Designing a nanobody against a TPR repeat-containing protein from Nitratireductor pacificus

Target sequence: MMHEELKPTEQAAFDRANRGIELGVDAKHAQSLEEWRAATEIVGSGDVREDLAQWVKSGYGAALYDTGAYAEAIEIALETLQWSEAQRSVLSLLTVARSQLALGYTDAAKPYLQKIHERIGADIYEQFEDDKHATIRSAL

Starting nanobody, the first lead (numbered sequentially, not by an antibody scheme): EVQLVESGGGLVQTGDSLRLSCAASGSLYSLYYMAWFRQAPGKQRELVARVVIPDLTDYADFAKVRFTISRDTAKQTVYLQMSSLRPEDTAVYYCAVVDLSRPYWGQGTQVTVSS

Modelled complex:
């Protein structure tokens, strides 16, 4: 089935987000964040496909976490949480939980850690630094 | 640990078609980014095509008409259908996946297009 052509604004946001992914893979997190921010600003115009907007915002949340902007990462990831879960993706859950633990909000993180564990089992430990593992075990 | 295995490469003639496959072993937990790259001798690796969600794909200019990326979510497999192949398409083709911010690369599959 043929893919429907993206509008110019949608294509611009998609291009920026993909550059964000490529930069993040190269561990250029500050540059990655700038691309994700630009993509997020474009989709915030409101005349874009909803799935593109949600996907862009979910990646932006993860990029905020990667740079240590934990409070903002939580805010953004909560906005995409329901959509991310509907896509069977733990990305937004993980962004919230990681950022909350980084801020010391262990009680707030607990329900998110439980949801992640329900989805990925023991692989949850691979998603956090070793010094978080005791906290995660207690929360589960 | 996710491992990627490419297959489907080979020696073909100008005008032929090939279908490359990339299968992920191990579980992927996000809306994973999947892409095909290629690297010809003496050149830098370049993007061929990428897919993020079923209806959200992108292609390099040289690939827009002749190549199609697709995926089978149940098999955790991404495909590259290549048609009207030309000698300049000769390269090692690599599959890449990003899942939960972690990149994975395949070892590559050789595509050789003769005159």

All structures and changes in binding described here are computed, not measured.

1. From what the model says, Val52→Pro + Thr57→Ser, both in CDR2, likely diminishes binding. Pro52 lies against the target's Phe14 and Trp55 as valine does, while Ser57 gives up threonine's faint contacts. The pose shifts, binder Leu56 leaves target Leu52, and binder Arg102 approaches the like-charged target Arg98. Proline may constrain the loop unfavorably, but the two effects are not separated. The starting design remains the current lead.

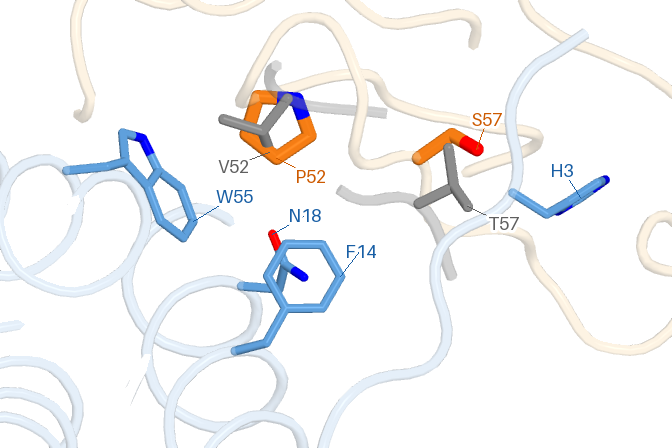
Val52→Pro + Thr57→Ser beside target His3, Phe14, Asn18 and Trp55, with old side chains gray, new ones orange and target residues blue. Here and below, any dashes link polar atoms that lie close in one sampled model; the text counts only contacts that most of the models share.

2. Of the current lead and the variant with Ser30→Arg + Thr57→His + Val98→Met, one substitution in each CDR, the better predicted binder is the current lead. Arg30 and His57 only graze the target. Val98 touches both Ile21 and Val25 on a target helix, whereas Met98 keeps only Ile21. Binder Asp55 also nears target Asp51, so repulsion may add to the lost packing.

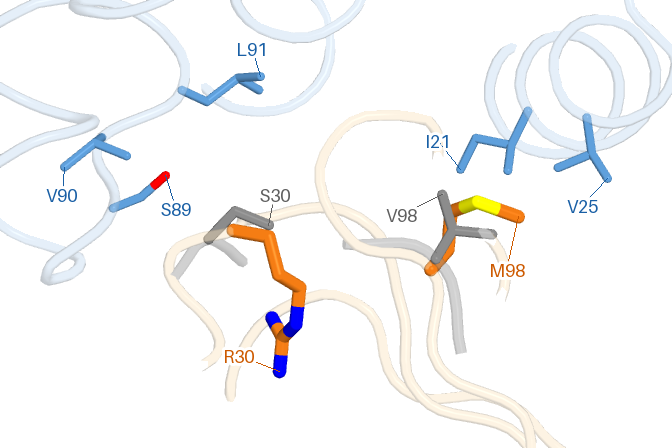
Ser30→Arg + Val98→Met near target Ile21, Val25, Ser89, Val90 and Leu91.

3. One would expect the Arg50→His + Leu56→Ile + Ser101→Tyr variant to bind more weakly than the current lead. In CDR2, Arg50 rests on target Asn18 and forms a salt bridge with target Glu22; the shorter, mostly neutral histidine trades both for target Phe14. Ile56 exchanges target Leu6 for Asp51. In CDR3, the bulky Tyr101 brushes the target without settling against it, plausibly too little to repay the lost interactions.

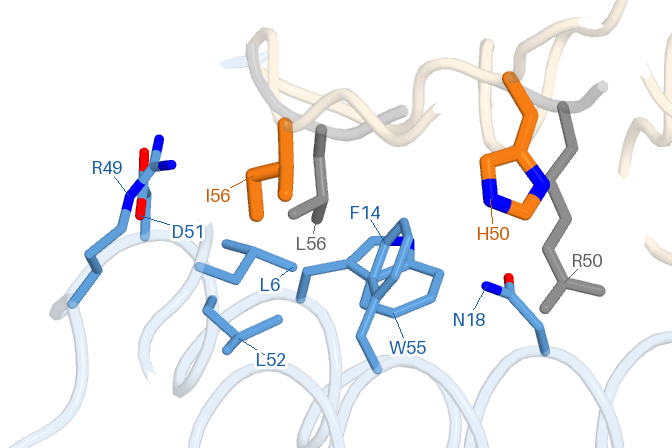
Arg50→His + Leu56→Ile near target Leu6, Phe14, Asn18, Asp51 and Leu52.

4. With Pro54→Ile + Ser101→Asn, predicted binding comes out stronger than for the current lead. Neither original residue has a lasting contact. Now Ile54 in CDR2 fits against the target's Asp51, Leu52, Trp55 and Trp83, a largely hydrophobic patch, and Asn101 in CDR3 hydrogen-bonds to target Asp66. Either could supply the gain, and both carry forward in the new lead.

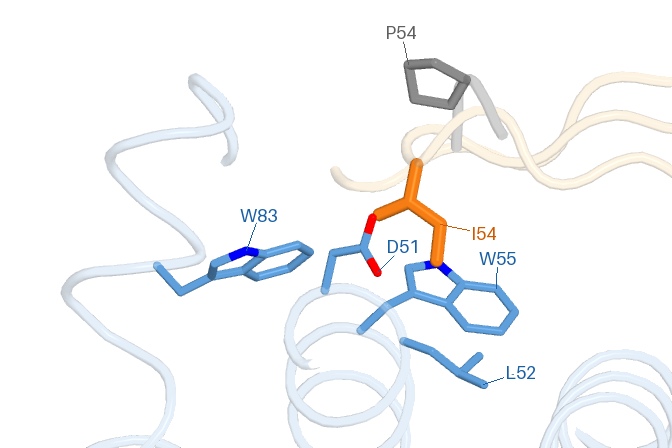
Pro54→Ile beside target Asp51, Leu52, Trp55 and Trp83, with the old binder superimposed on the new pose.

5. The model suggests that Val52→Ser + Leu56→Ile in CDR2 likely enhances binding. The local contacts do not explain this: Ser52 has less contact than valine with target Phe14 and Trp55, and Ile56 keeps leucine's partners, target Leu6, Phe14 and Arg49. The benefit may be indirect, since the backbone of binder Tyr29 gains a hydrogen bond to target Ser89, binder Ser30 meets target Leu91, and binder Asn101 meets target Gly24. This candidate becomes the current lead.

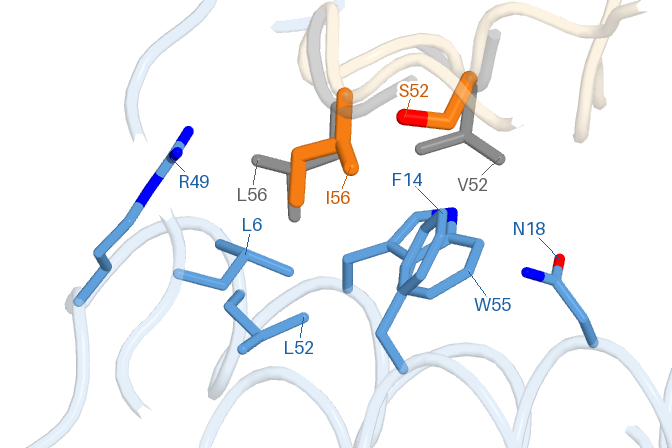
Val52→Ser + Leu56→Ile near target Leu6, Phe14, Arg49 and Trp55.

6. Between the current lead and the Ile54→Thr + Val98→Ile variant, neither is predicted to bind better. Thr54, branched like isoleucine but smaller, keeps target Asp51, Trp55 and Trp83, losing Leu52 and a backbone hydrogen bond to Arg49. Ile98 in CDR3 loses target Val25. New contacts of binder Tyr32 and Ser52 with target Trp55 may compensate. The lead is unchanged.

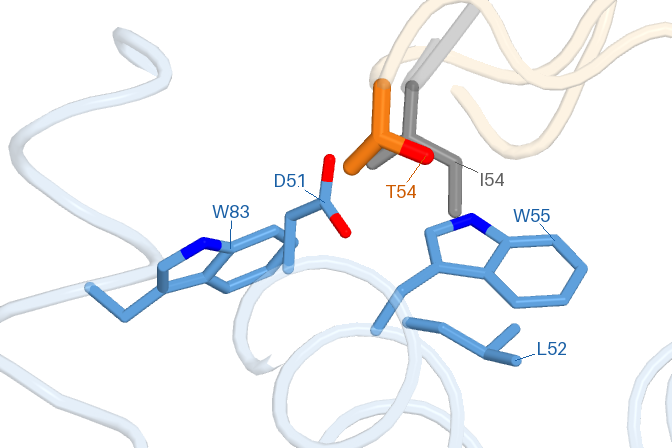
Ile54→Thr beside target Asp51, Leu52, Trp55 and Trp83.

7. The Ser30→Thr + Leu100→Gly variant is expected to bind about as tightly as the current lead. In CDR1, threonine's extra methyl group suits the nonpolar surface, and the residue now reaches target Val90 as well as Leu91. In CDR3, glycine gives up leucine's contact with that same Leu91. The effects may cancel, or both may be small. Neither substitution is adopted here.

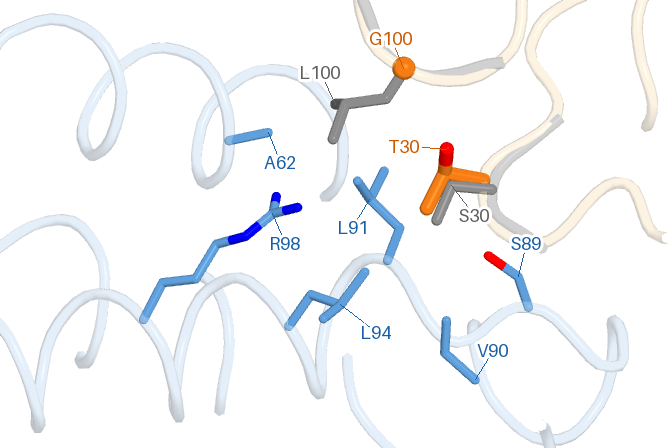
Ser30→Thr + Leu100→Gly near target Val90, Leu91 and Leu94.

8. With Ile56→Leu + Leu100→Ala, computed binding is about equal to that of the current lead, which stays. Either isomer at binder position 56 covers target Leu6, Phe14 and Arg49, and Ala100 only skims target Leu91. Leu100 looks dispensable, and the tolerance at position 56 hints that Ser52 mattered more in candidate 5.

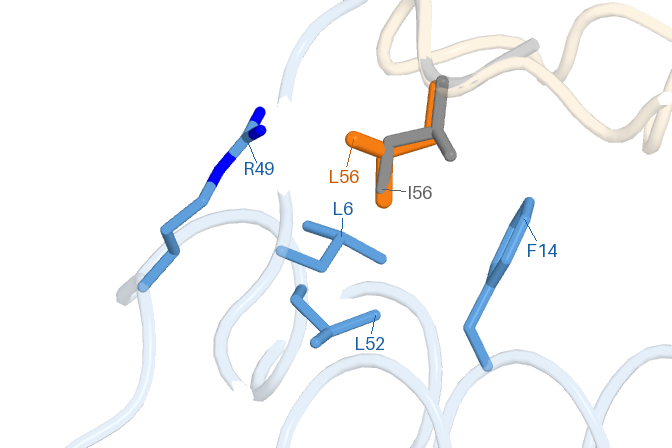
Ile56→Leu beside target Leu6, Phe14, Arg49 and Leu52.

9. According to the model, Ser30→Leu + Tyr32→Ser in CDR1 likely weakens binding. Leu30 extends its contacts from target Leu91 to Val90 and Leu94. However, the Tyr32 ring spans target Ile21, Trp36, Gly59 and Leu91, and serine retains only Ile21, which binder Val98 now loses. Removing so broad an aromatic surface is the likelier cause, and the lead keeps its tyrosine.

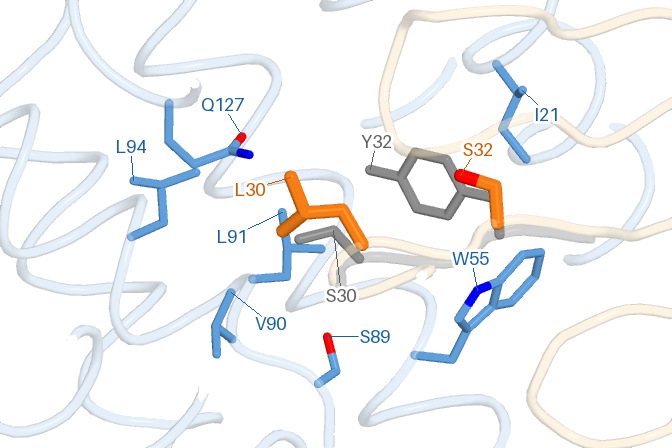
Ser30→Leu + Tyr32→Ser near target Ile21, Val90, Leu91 and Leu94.

10. Of the current lead and the Ser30→Thr + Ile53→Ser + Pro103→Arg variant, the better predicted binder is the variant. Thr30 again adds target Val90. In CDR2, Ser53 replaces isoleucine's packing on target Trp55 and Gln87 with a hydrogen bond to Trp55, and binder Tyr32 now also meets that tryptophan. In CDR3, Arg103 keeps proline's contact with target Val25 and takes over the salt bridge to target Glu22 from binder Arg50. No single cause is isolated, and all three pass into the new lead.

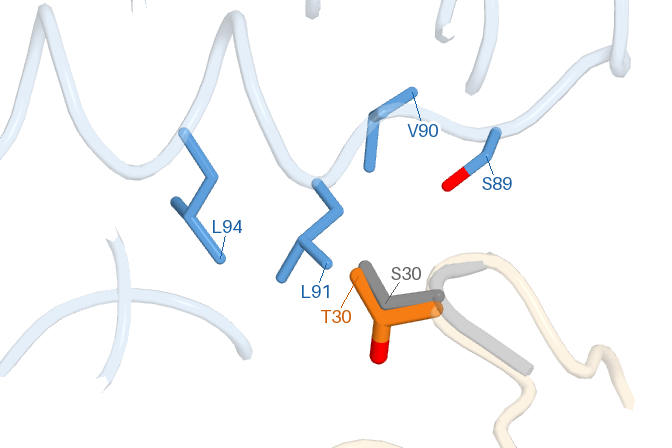
Ser30→Thr beside target Ser89, Val90, Leu91 and Leu94.

11. One would expect the Tyr33→Thr + Ser52→Gly variant to bind far more weakly than the current lead. Tyr33 in CDR1 lies on target Ile21 and hydrogen-bonds to target Glu22; the much shorter threonine hardly reaches Ile21 and loses the bond. Gly52 loses target Phe14 and may loosen CDR2. Binder Tyr32 also leaves target Trp55, so the damage seems to spread beyond the two sites.

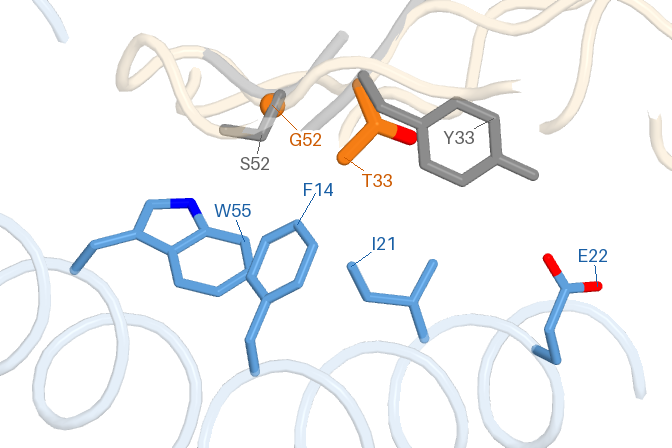
Tyr33→Thr + Ser52→Gly near target Phe14, Ile21, Glu22 and Trp55.

12. With Tyr32→Phe + Ser52→Arg, modelled binding comes out weaker than for the current lead. Phe32 preserves all of tyrosine's packing partners. Arg52 keeps target Phe14 and adds Trp55 and a hydrogen bond to Asn18, but binder Arg50 loses its own contact with Asn18. Crowding two arginines together may be costly, though the missing tyrosine hydroxyl could also matter.

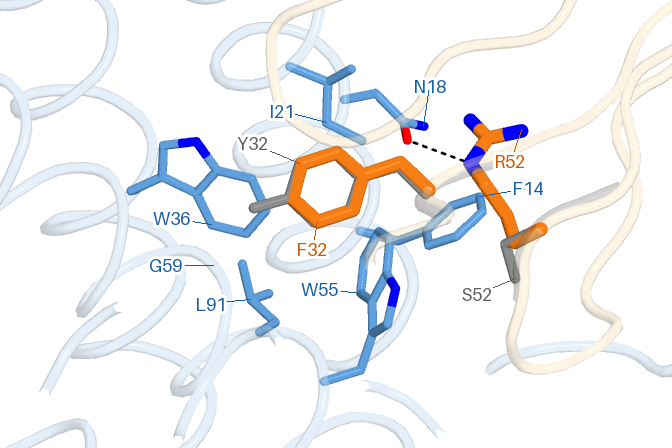
Tyr32→Phe + Ser52→Arg among target Phe14, Asn18, Ile21, Trp36 and Trp55.

13. From what the model says, Ser52→Ala + Leu100→Gly + Arg103→Gln likely has no effect on binding. Ala52 touches target Phe14 and Trp55, while Gly100 loses target Leu91. Neutral Gln103 stays on target Val25 but cannot form the salt bridge to target Glu22, which also loses its hydrogen bond from binder Tyr33. Binder Arg50 resumes that bridge, probably cushioning the loss. The current lead stands.

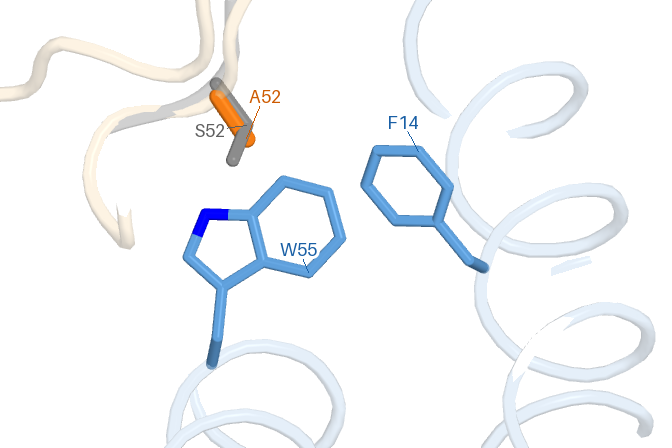
Ser52→Ala beside target Phe14 and Trp55.

14. Of the current lead and the Tyr29→Val + Tyr59→His variant, neither is the better predicted binder, so the lead stays. Val29 in CDR1 keeps the backbone hydrogen bonds to target Ser89 and Val90 and the packing on Ile120, but loses tyrosine's contacts with Asp123. Binder Ser27 bonds to that aspartate instead, and binder Arg102 to target Gln127, perhaps compensating. His59 in CDR2 merely grazes target His3.

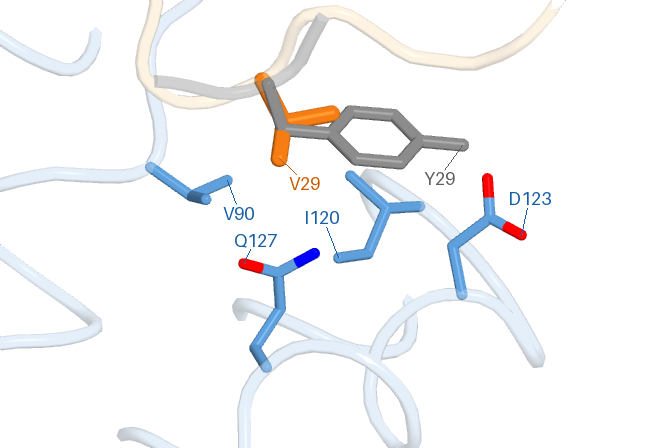
Tyr29→Val near target Val90, Ile120, Asp123 and Gln127.

15. The Ile56→Leu + Arg103→Lys variant is predicted to bind about as tightly as the current lead and is not adopted. Leu56 once more matches isoleucine's contacts. Lysine, long and positive like arginine, preserves both the salt bridge to target Glu22 and the packing on target Val25.

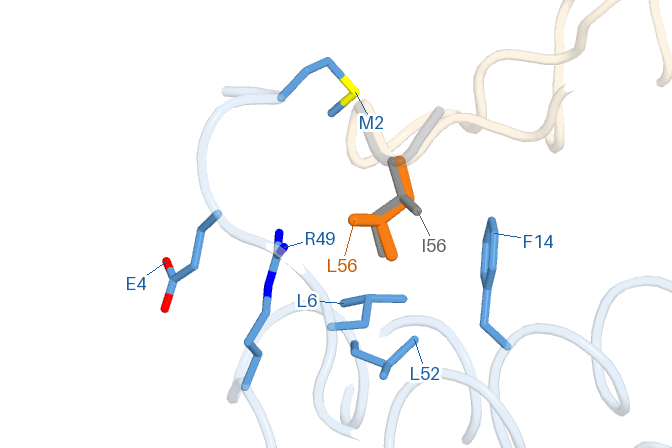
Ile56→Leu beside target Leu6, Phe14, Arg49 and Leu52.

16. With Tyr33→Ile + Asp55→Gly + Leu100→Gly, predicted binding comes out weaker than for the current lead. Ile33 touches target Ile21 and Trp55 but has no hydroxyl for target Glu22. Binder position 55 in CDR2 has no lasting contact either way, and Gly100 loses target Leu91. CDR1 appears to rearrange: its Leu31 gains contacts, while Tyr29, Thr30 and Tyr32 lose target Ser89, Val90 and Ile21, respectively.

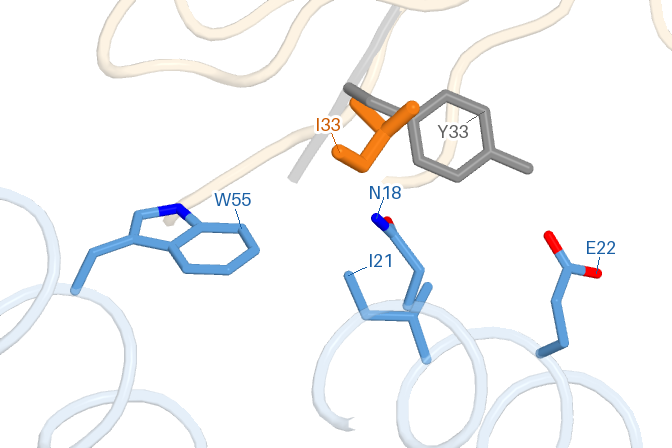
Tyr33→Ile near target Asn18, Ile21, Glu22 and Trp55.

17. The model indicates that Asp55→Gly + Leu100→Gly likely leaves binding unchanged, and the current lead stays. Only the contact between binder Leu100 and target Leu91 disappears. This is candidate 16 with Tyr33 restored, so the loss there traces to Tyr33→Ile. Hydrophobic bulk alone apparently cannot replace the ring and its hydroxyl.

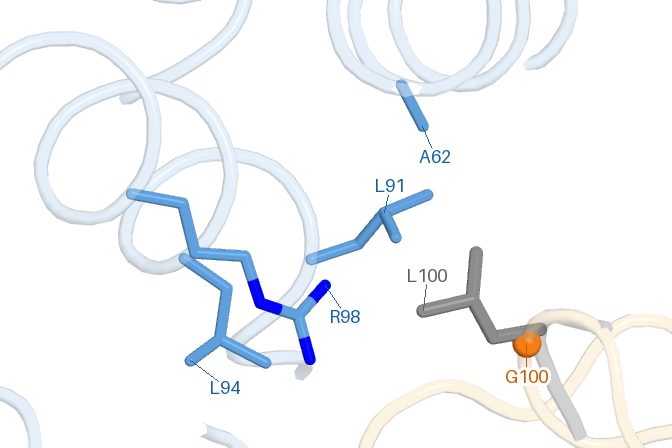
Leu100→Gly near target Ala62, Leu91, Leu94 and Arg98.

18. Between the current lead and the Ser52→Ala + Leu100→Gly variant, the prediction favors neither. Ala52 adds target Trp55 to Phe14, Gly100 again loses target Leu91, and binder Asp58 approaches the like-charged target Asp15. Position 52 seems to need smallness more than a hydroxyl. Candidate 13 differs only by Arg103→Gln and fares similarly, suggesting that the charge at position 103 is optional while Arg50 is present.

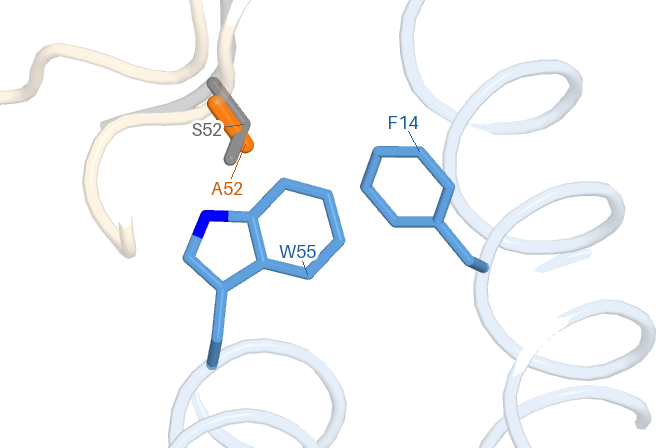
Ser52→Ala beside target Phe14 and Trp55.

The best design overall is candidate 10, predicted to bind far better than the starting nanobody, with a confidently modelled interface. It carries Ser30→Thr + Val52→Ser + Ile53→Ser + Pro54→Ile + Leu56→Ile + Ser101→Asn + Pro103→Arg.

Final sequence: EVQLVESGGGLVQTGDSLRLSCAASGSLYTLYYMAWFRQAPGKQRELVARVSSIDITDYADFAKVRFTISRDTAKQTVYLQMSSLRPEDTAVYYCAVVDLNRRYWGQGTQVTVSS

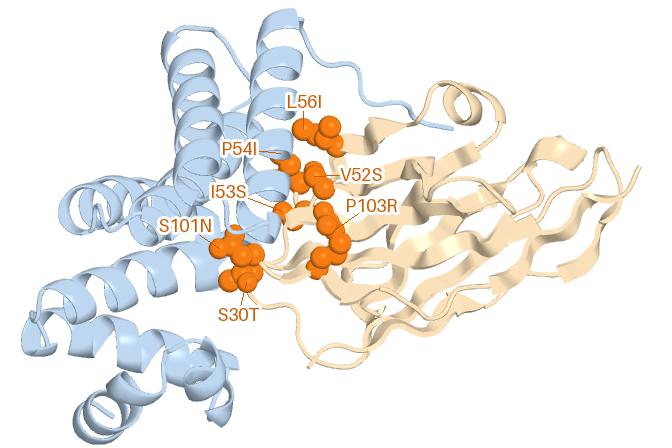
The whole final complex, with the target pale blue, the binder pale orange and side chains that differ from the start shown as orange spheres.

The predictions favor an aromatic pair in CDR1: Tyr32 spread across target Ile21, Trp36, Trp55, Gly59 and Leu91, and Tyr33 linking target Ile21 and Glu22. Nearby, the backbone of binder position 29 bonds to target Ser89 and Val90 with either tyrosine or valine, and serine or threonine suits position 30.

In CDR2, they favor serine or alanine at position 52 beside target Phe14, serine at 53 bonding to target Trp55, a branched isoleucine or threonine at 54 against target Trp55 and Trp83, and isoleucine or leucine at 56. In CDR3, they favor valine or isoleucine at 98 on target Ile21, and asparagine at 101 facing target Asp66. A positive partner for target Glu22 can come from binder position 50 or 103, while binder positions 55 and 100 tolerate glycine.

Shrinking Tyr32 or replacing Tyr33 looks most worth avoiding, along with proline, glycine or arginine at position 52 and losing Arg50 when no other residue pairs with target Glu22. Most of these preferences are inferred from combined substitutions, and the evidence for Tyr33 is the most direct.